Biochemist: The target is an OmpR/PhoB-type domain-containing protein from Bradyrhizobium.

Its sequence is: MVVSTALPTQWRLTPKERDLFLSLLSNETVTKEMALLVLYGTEDRPEHSVAMFMSRVRAKTEAHGVTIETINRTGYRLVDRLVWAKTLKLDAVEH

The starting minibinder is: SRRLRRLLRLLFNPFGENPNEMTEEEAARVSPEELLASAKRSKKKFGEFMAIVLLKKFRALAIKNGFSPELVAAIDRTIRILA

Structure prediction before any mutation:
């Protein structure tokens, strides 16, 4: 069970942005296809929408020490993911 | 669609062991036992948060496309078991 702790309200993440951030906490790498499923389920939305949402998440979290790395041709990862998972009291998949 | 096939693959074949892709029609008829077993494998591969996201997206698909209420209930029970 994921230990449910609300993300800091001062980050002002919308529900989709919150889910995207939580996916970054949950997996070492979040592929663009996984991100599309997180954001839109089975809706046919363009892949550049992922980049737009990641930009919004970065803008809202960067001042709080969050770094999200783009992995060219693959997807995204949260730098210091396991440290953030502990700090936010959320479970993460360890490898 | 691509997204539908991706959802079904990540939920029902997360390790790629079955070379056959599950169709929407097959997914609509999945047994509660197969659903739970697949969800546990997806949780092992992707973690609890992502497995629950996949189940919630499958639940939304089930409602949109008119799958049985029994399947929707099975999805809800599966989420509770994984949590």
């Amino acid at each position: 069970m994921v230990v449910s702790t609300a993300l800091p309200t001062q980050w002002r993440l919308t529900p989709k942005e919150r889910d995207l951030f939580l996916s970054l906490l949950s997996n070492e790498t979040v592929t663009k296809e996984m991100a599309l499923l997180v954001l839109y389920g089975t809706e046919d939305r363009p892949e550049h929408s992922v980049a737009m949402f990641m930009s919004r998440v970065r803008a809202k979290t960067e001042a709080h020490g969050v770094t999200i790395e783009t992995i060219n041709r693959t997807g995204y990862r949260l730098v210091d993911r396991l440290v953030w998972a502990k700090t936010l009291k959320l479970d993460a998949v360890e490898h | 669609s691509r997204r539908l096939r991706r959802l079904l693959r990540l939920l029902f074949n997360p390790f790629g062991e079955n070379p056959n892709e599950m169709t929407e029609e097959e997914a609509a008829r999945v047994s509660p036992e197969e659903l739970l077993a697949s969800a546990k494998r997806s949780k092992k591969k992707f973690g609890e948060f992502m497995a629950i996201v996949l189940l919630k997206k499958f639940r939304a698909l089930a409602i949109k496309n008119g799958f049985s209420p029994e399947l929707v209930a099975a999805i809800d029970r599966t989420i509770r078991i994984l949590a």

Structural biologist: The structures and binding outcomes here are all predictions, and experiments might show something different.

Biochemist: What happens on changing the binder's arginine 3 to methionine?

Structural biologist: It comes out ahead in the prediction and becomes the baseline. In helix 1, Arg3 rests against the target's Leu36 and Thr42 and hydrogen-bonds to its Arg45 backbone. Met3 gives up that bond, keeps the packing and adds target Leu37. A flexible, nonpolar chain probably suits this leucine patch.

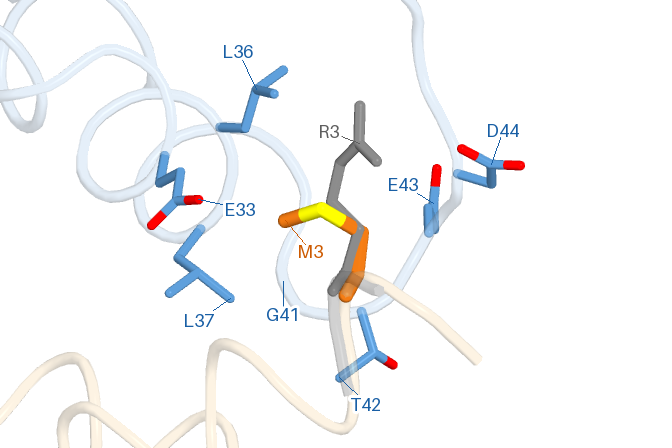
Arginine 3 to methionine, with the old side chain gray, the new one orange, and target residues including Leu36, Leu37 and Thr42 blue. In every panel, a dashed line is a polar contact in that particular model; the description keeps to bonds found in a majority of the models.

Biochemist: And lysine 56 to isoleucine, in helix 4?

Structural biologist: That variant falls behind, so lysine stays. Neither residue holds a lasting contact with the target, and the contacts leave the loss unexplained.

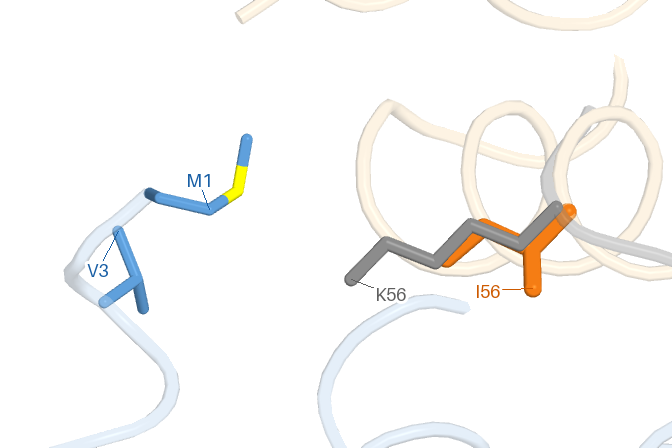
Lysine 56 to isoleucine, with the target's Met1 and Val3.

Biochemist: What about phenylalanine 49 to leucine, in the same helix?

Structural biologist: The prediction puts it far behind. Phe49 lies across a helical stretch of the target formed by Asp19, Leu22, Ser23 and Ser26. With leucine, the binder cannot be placed reliably, which suggests that this surface needs the broad, flat ring.

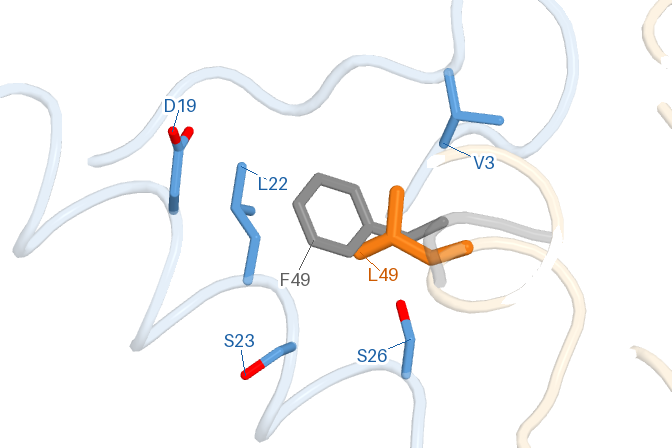
Phenylalanine 49 to leucine, beside target Asp19, Leu22, Ser23 and Ser26.

Biochemist: How does lysine 57 to arginine fare?

Structural biologist: This one comes out ahead and is carried forward. Lys57, in helix 4, touches Gly41 in a target loop. Arg57 keeps that contact and adds hydrogen bonds to the backbone of target Leu37 and Val38. Arginine can readily donate to carbonyls near a helix end, though these bonds need not be the cause of the gain.

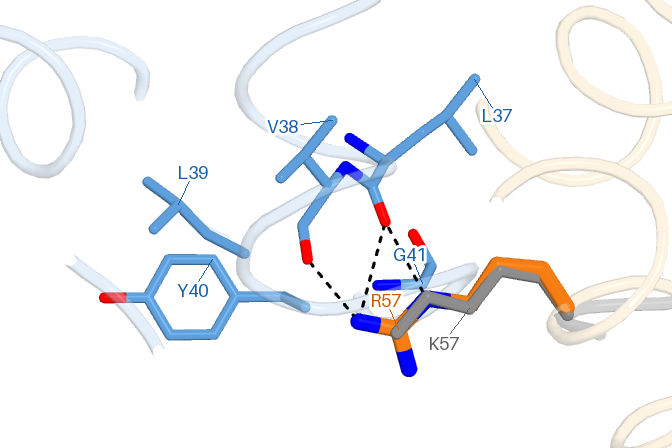
Lysine 57 to arginine, with target Leu37, Val38 and Gly41.

Biochemist: What does methionine 50 to tyrosine do?

Structural biologist: It lands far behind the baseline. Met50, also in helix 4, nestles against target Met34 and Val38, and its backbone hydrogen-bonds to target Ser26. Tyrosine keeps the packing but loses the bond, perhaps because its long, rigid side chain shifts the helix. The binder's Glu48 also loses its proximity to the like-charged target Asp91, but any relief is not enough.

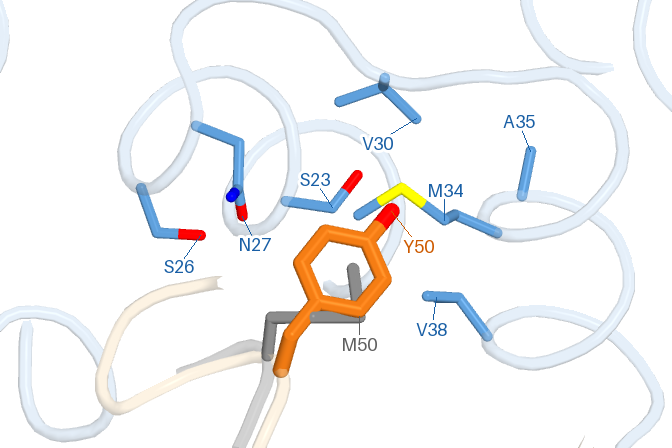
Methionine 50 to tyrosine, among target Ser26, Met34 and Val38.

Biochemist: Back in helix 1, what about leucine 7 to tyrosine?

Structural biologist: Tyrosine comes out far behind here too. Leu7 sits against Thr42 in the target loop, while the variant has no dependable bound arrangement. The ring may be too large for that space.

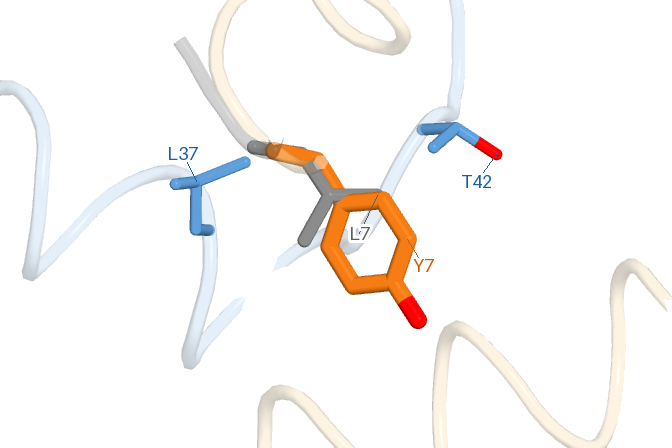
Leucine 7 to tyrosine, near target Leu37 and Thr42.

Biochemist: Suppose phenylalanine 46 to asparagine comes with arginine 57 to tyrosine?

Structural biologist: Together they fall far behind in the prediction. Phe46, in helix 3, contacts target Asn27 and Met34, with a backbone hydrogen bond to target Ser26. Asn46 makes only a backbone bond to Asn27. Tyr57 trades arginine's bonds for one to the target's Gly41 backbone, and leans on its Tyr40 and Gly41. Binder Glu48 again parts from target Asp91. Losing nonpolar cover on Met34 may hurt, but neither mutation can be blamed alone.

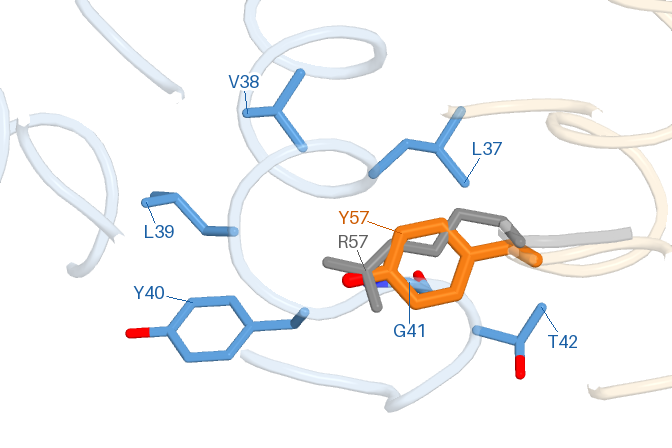
Arginine 57 to tyrosine, with target Leu37, Val38, Tyr40 and Gly41.

Biochemist: And lysine 45 to tyrosine, in helix 3?

Structural biologist: It comes out behind and is dropped. Both side chains only graze the target's Asn27 and Val93, so the contacts offer no clear reason.

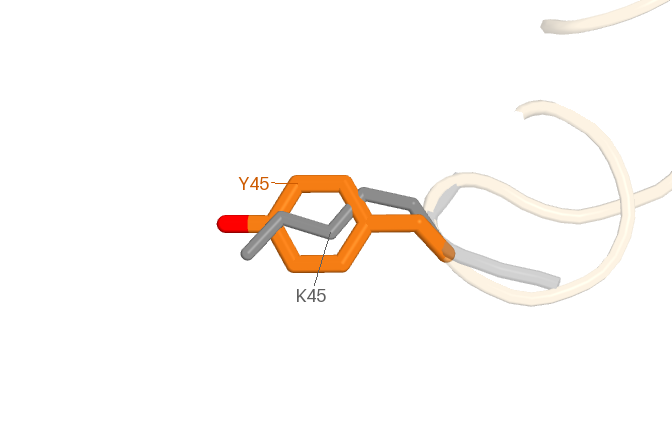
Lysine 45 to tyrosine, with no target residue near enough to draw.

Biochemist: What comes of pairing leucine 7 to asparagine with methionine 50 to asparagine?

Structural biologist: The pair ends up far behind. In the baseline, Leu7 meets target Thr42, and Met50 meets target Ser26, Met34 and Val38. The variant gives no trustworthy complex to compare. Short polar amides probably replace that nonpolar packing poorly, though each mutation's share is unknown.

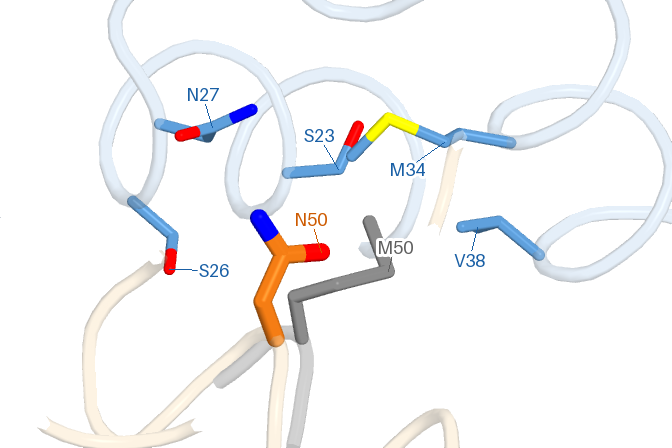
Methionine 50 to asparagine, overlaid on the baseline's pose, with target Ser26, Met34 and Val38.

Biochemist: How about arginine 57 to valine?

Structural biologist: The prediction has it about level with the baseline, which keeps arginine. Valine still touches target Gly41 but cannot make arginine's hydrogen bonds. Those bonds therefore look dispensable, and they do not by themselves explain arginine's advantage over lysine.

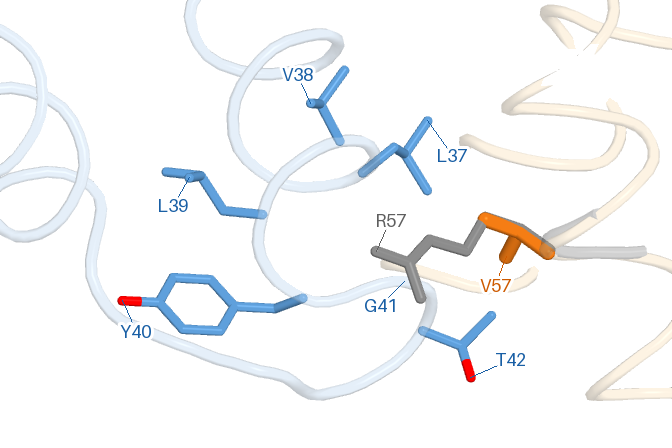
Arginine 57 to valine, beside target Leu37, Val38 and Gly41.

Biochemist: What is the effect of phenylalanine 49 to tyrosine?

Structural biologist: That puts the design behind. Tyrosine retains the ring's contacts with target Asp19, Leu22 and Ser23, also reaches the target's Val3 and Ser26, and hydrogen-bonds to its Asp19 backbone. The extra contacts do not explain a loss, though stripping water from the hydroxyl might cost more than the bond returns. Phenylalanine stays.

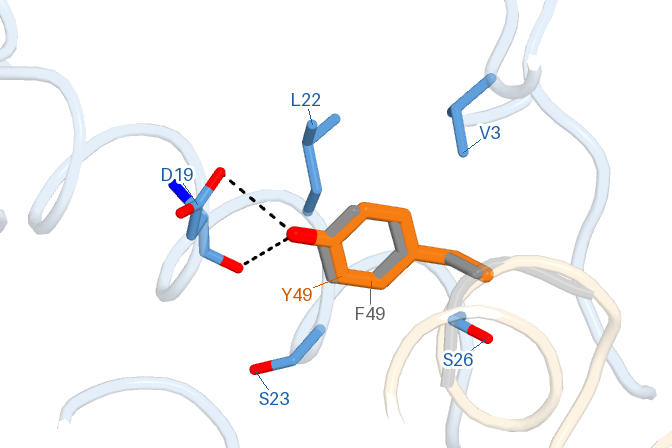
Phenylalanine 49 to tyrosine, with target Val3, Asp19, Leu22, Ser23 and Ser26.

Biochemist: And valine 53 to isoleucine, a turn further along helix 4?

Structural biologist: It comes out roughly even, and valine is retained. Either residue rests on target Val38, and the added carbon finds no new partner.

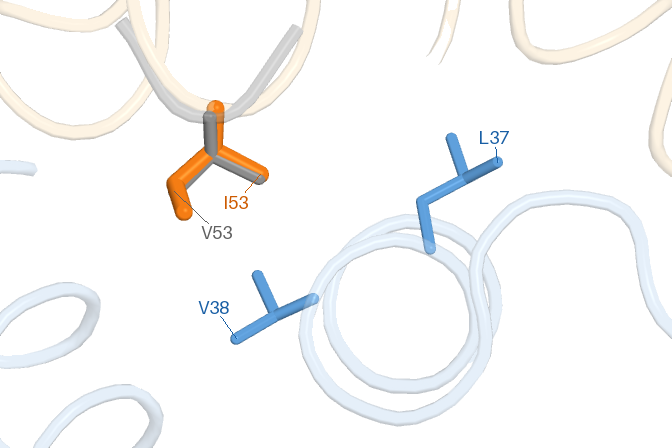
Valine 53 to isoleucine, near target Leu37 and Val38.

Biochemist: What about leucine 10 to tryptophan together with lysine 45 to leucine?

Structural biologist: This variant trails far behind in the prediction. Leu10, in helix 1, only brushes target Met34 and Leu37, as Lys45 does target Asn27 and Val93. With both mutated, the binder's placement becomes uncertain. Tryptophan may crowd the interface, but losing lysine could matter too, given the result with Tyr45.

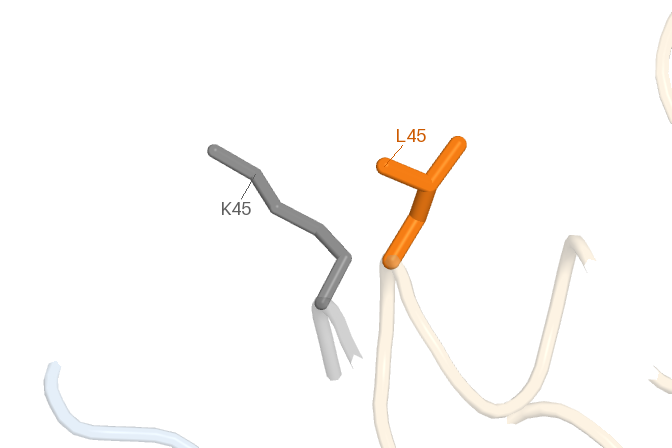
Lysine 45 to leucine, with no target residue within drawing range.

Biochemist: How do leucine 4 to valine and methionine 50 to histidine do together?

Structural biologist: They come out ahead, and both join the baseline. In helix 1, Val4 settles against target Thr42, which Leu4 only skims. His50 keeps the contact with target Met34, leaves its Val38, lies against its Ser23 and Ser26, and hydrogen-bonds to Ser23. The backbone bonds from binder positions 46 and 50 to Ser26 disappear. Meanwhile binder Leu54 reaches Met34, and binder Glu48 is no longer near target Asp91. A compact polar ring may suit the serines better than tyrosine does, but the credit cannot be divided between the mutations.

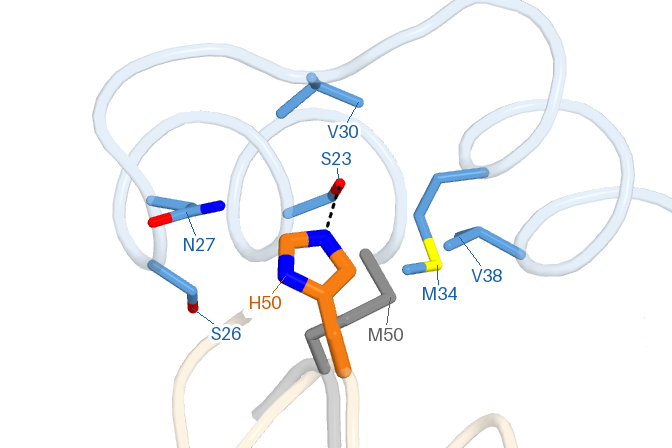
Methionine 50 to histidine, among target Ser23, Ser26, Met34 and Val38.

Biochemist: What happens with methionine 3 to leucine?

Structural biologist: The design drops far behind. Leucine still meets target Leu36 and Thr42 but misses Leu37, and the salt bridge between binder Arg2 and target Asp44 is lost. Arg3 also lacks the Leu37 contact, so methionine's combination of reach and nonpolar character seems to matter.

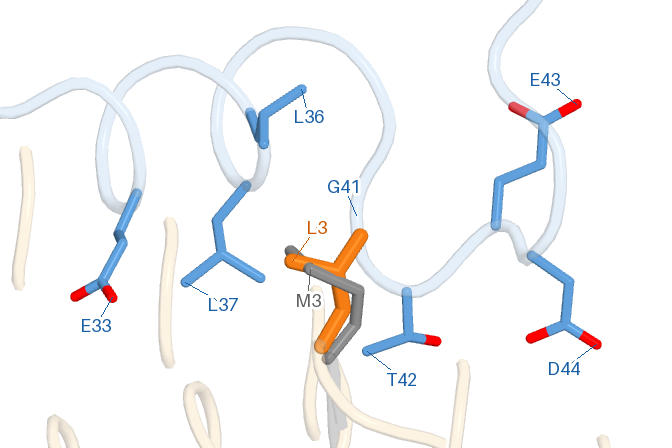
Methionine 3 to leucine, with target Leu36, Leu37, Thr42 and Asp44.

Biochemist: And leucine 7 to tyrosine combined with arginine 57 to methionine?

Structural biologist: The prediction leaves that pair far behind. No convincing complex emerges, so the fate of Leu7's contact with target Thr42, and Arg57's with target Leu37, Val38 and Gly41, is unclear. Tyr7 is the likelier cause, since it has the same effect alone on an earlier baseline.

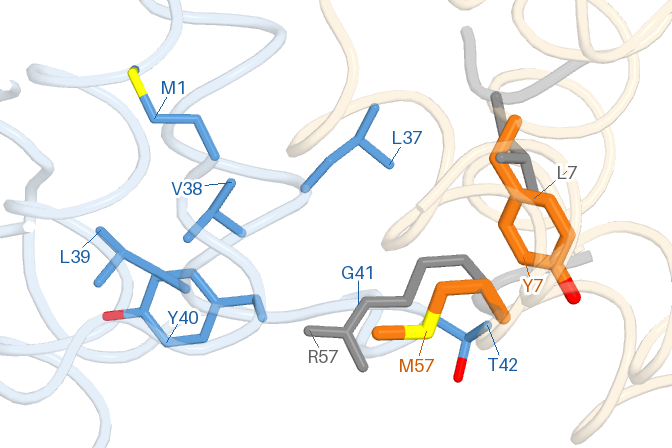
Arginine 57 to methionine and leucine 7 to tyrosine, with target Leu37, Val38, Gly41 and Thr42.

Biochemist: What about arginine 9 to tryptophan, in helix 1?

Structural biologist: It comes out about level, leaving the baseline unchanged. Arg9 forms a salt bridge with target Glu33, whereas tryptophan has no consistent partner. Binder Arg2 also loses its bridge to target Asp44, while the backbones of binder Lys45 and Phe46 gain hydrogen bonds to target Asn27. These changes may offset each other, or the bridges may contribute little.

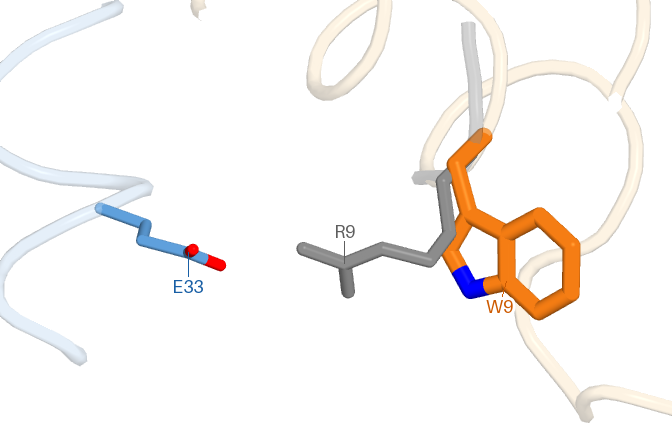
Arginine 9 to tryptophan, with target Glu33.

Biochemist: Which design is best overall?

Structural biologist: The one carrying arginine 3 to methionine, leucine 4 to valine, methionine 50 to histidine and lysine 57 to arginine. It comes out far ahead of the start in the prediction, with a confidently modelled interface.

Its sequence is: SRMVRRLLRLLFNPFGENPNEMTEEEAARVSPEELLASAKRSKKKFGEFHAIVLLKRFRALAIKNGFSPELVAAIDRTIRILA

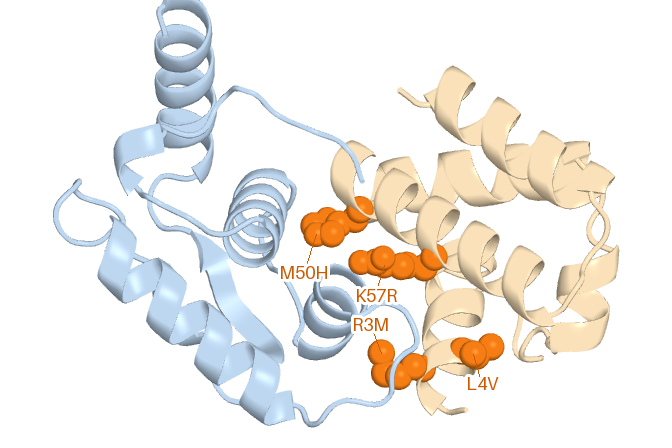
The whole final complex, with the target pale blue, the binder pale orange, and side chains that differ from the start as orange spheres.

Biochemist: So what does this target want from a binder?

Structural biologist: The predictions favor closely fitted packing, mainly from binder helices 1 and 4. In helix 1, that means flexible, nonpolar Met3 reaching the target's Leu36 and Leu37, with modest aliphatic residues, Val4 and Leu7, against its Thr42. Around them, binder Arg6 and Arg9 pair with target Glu33, and binder Arg2 with target Asp44, although the Arg2 and Arg9 bridges appear replaceable.

In helix 4, they favor a plain aromatic ring at position 49, over the target surface from Asp19 to Ser26. His50 suits the target's Ser23 and Ser26, though it is only seen alongside Val4. Binder Phe46 and Leu54 cover target Met34. There is more freedom at position 53, where valine or isoleucine meets target Val38, and at 57, where arginine or valine serves beside target Gly41.

The predictions argue against leucine at 3 or 49, tyrosine at 7, 45, 49 or 50, and isoleucine at 56. They also disfavor the combinations that put asparagine in place of nonpolar interface residues, or Trp10 with Leu45. Overall, side-chain size and shape look like better guides to predicted binding here than added hydrogen bonds.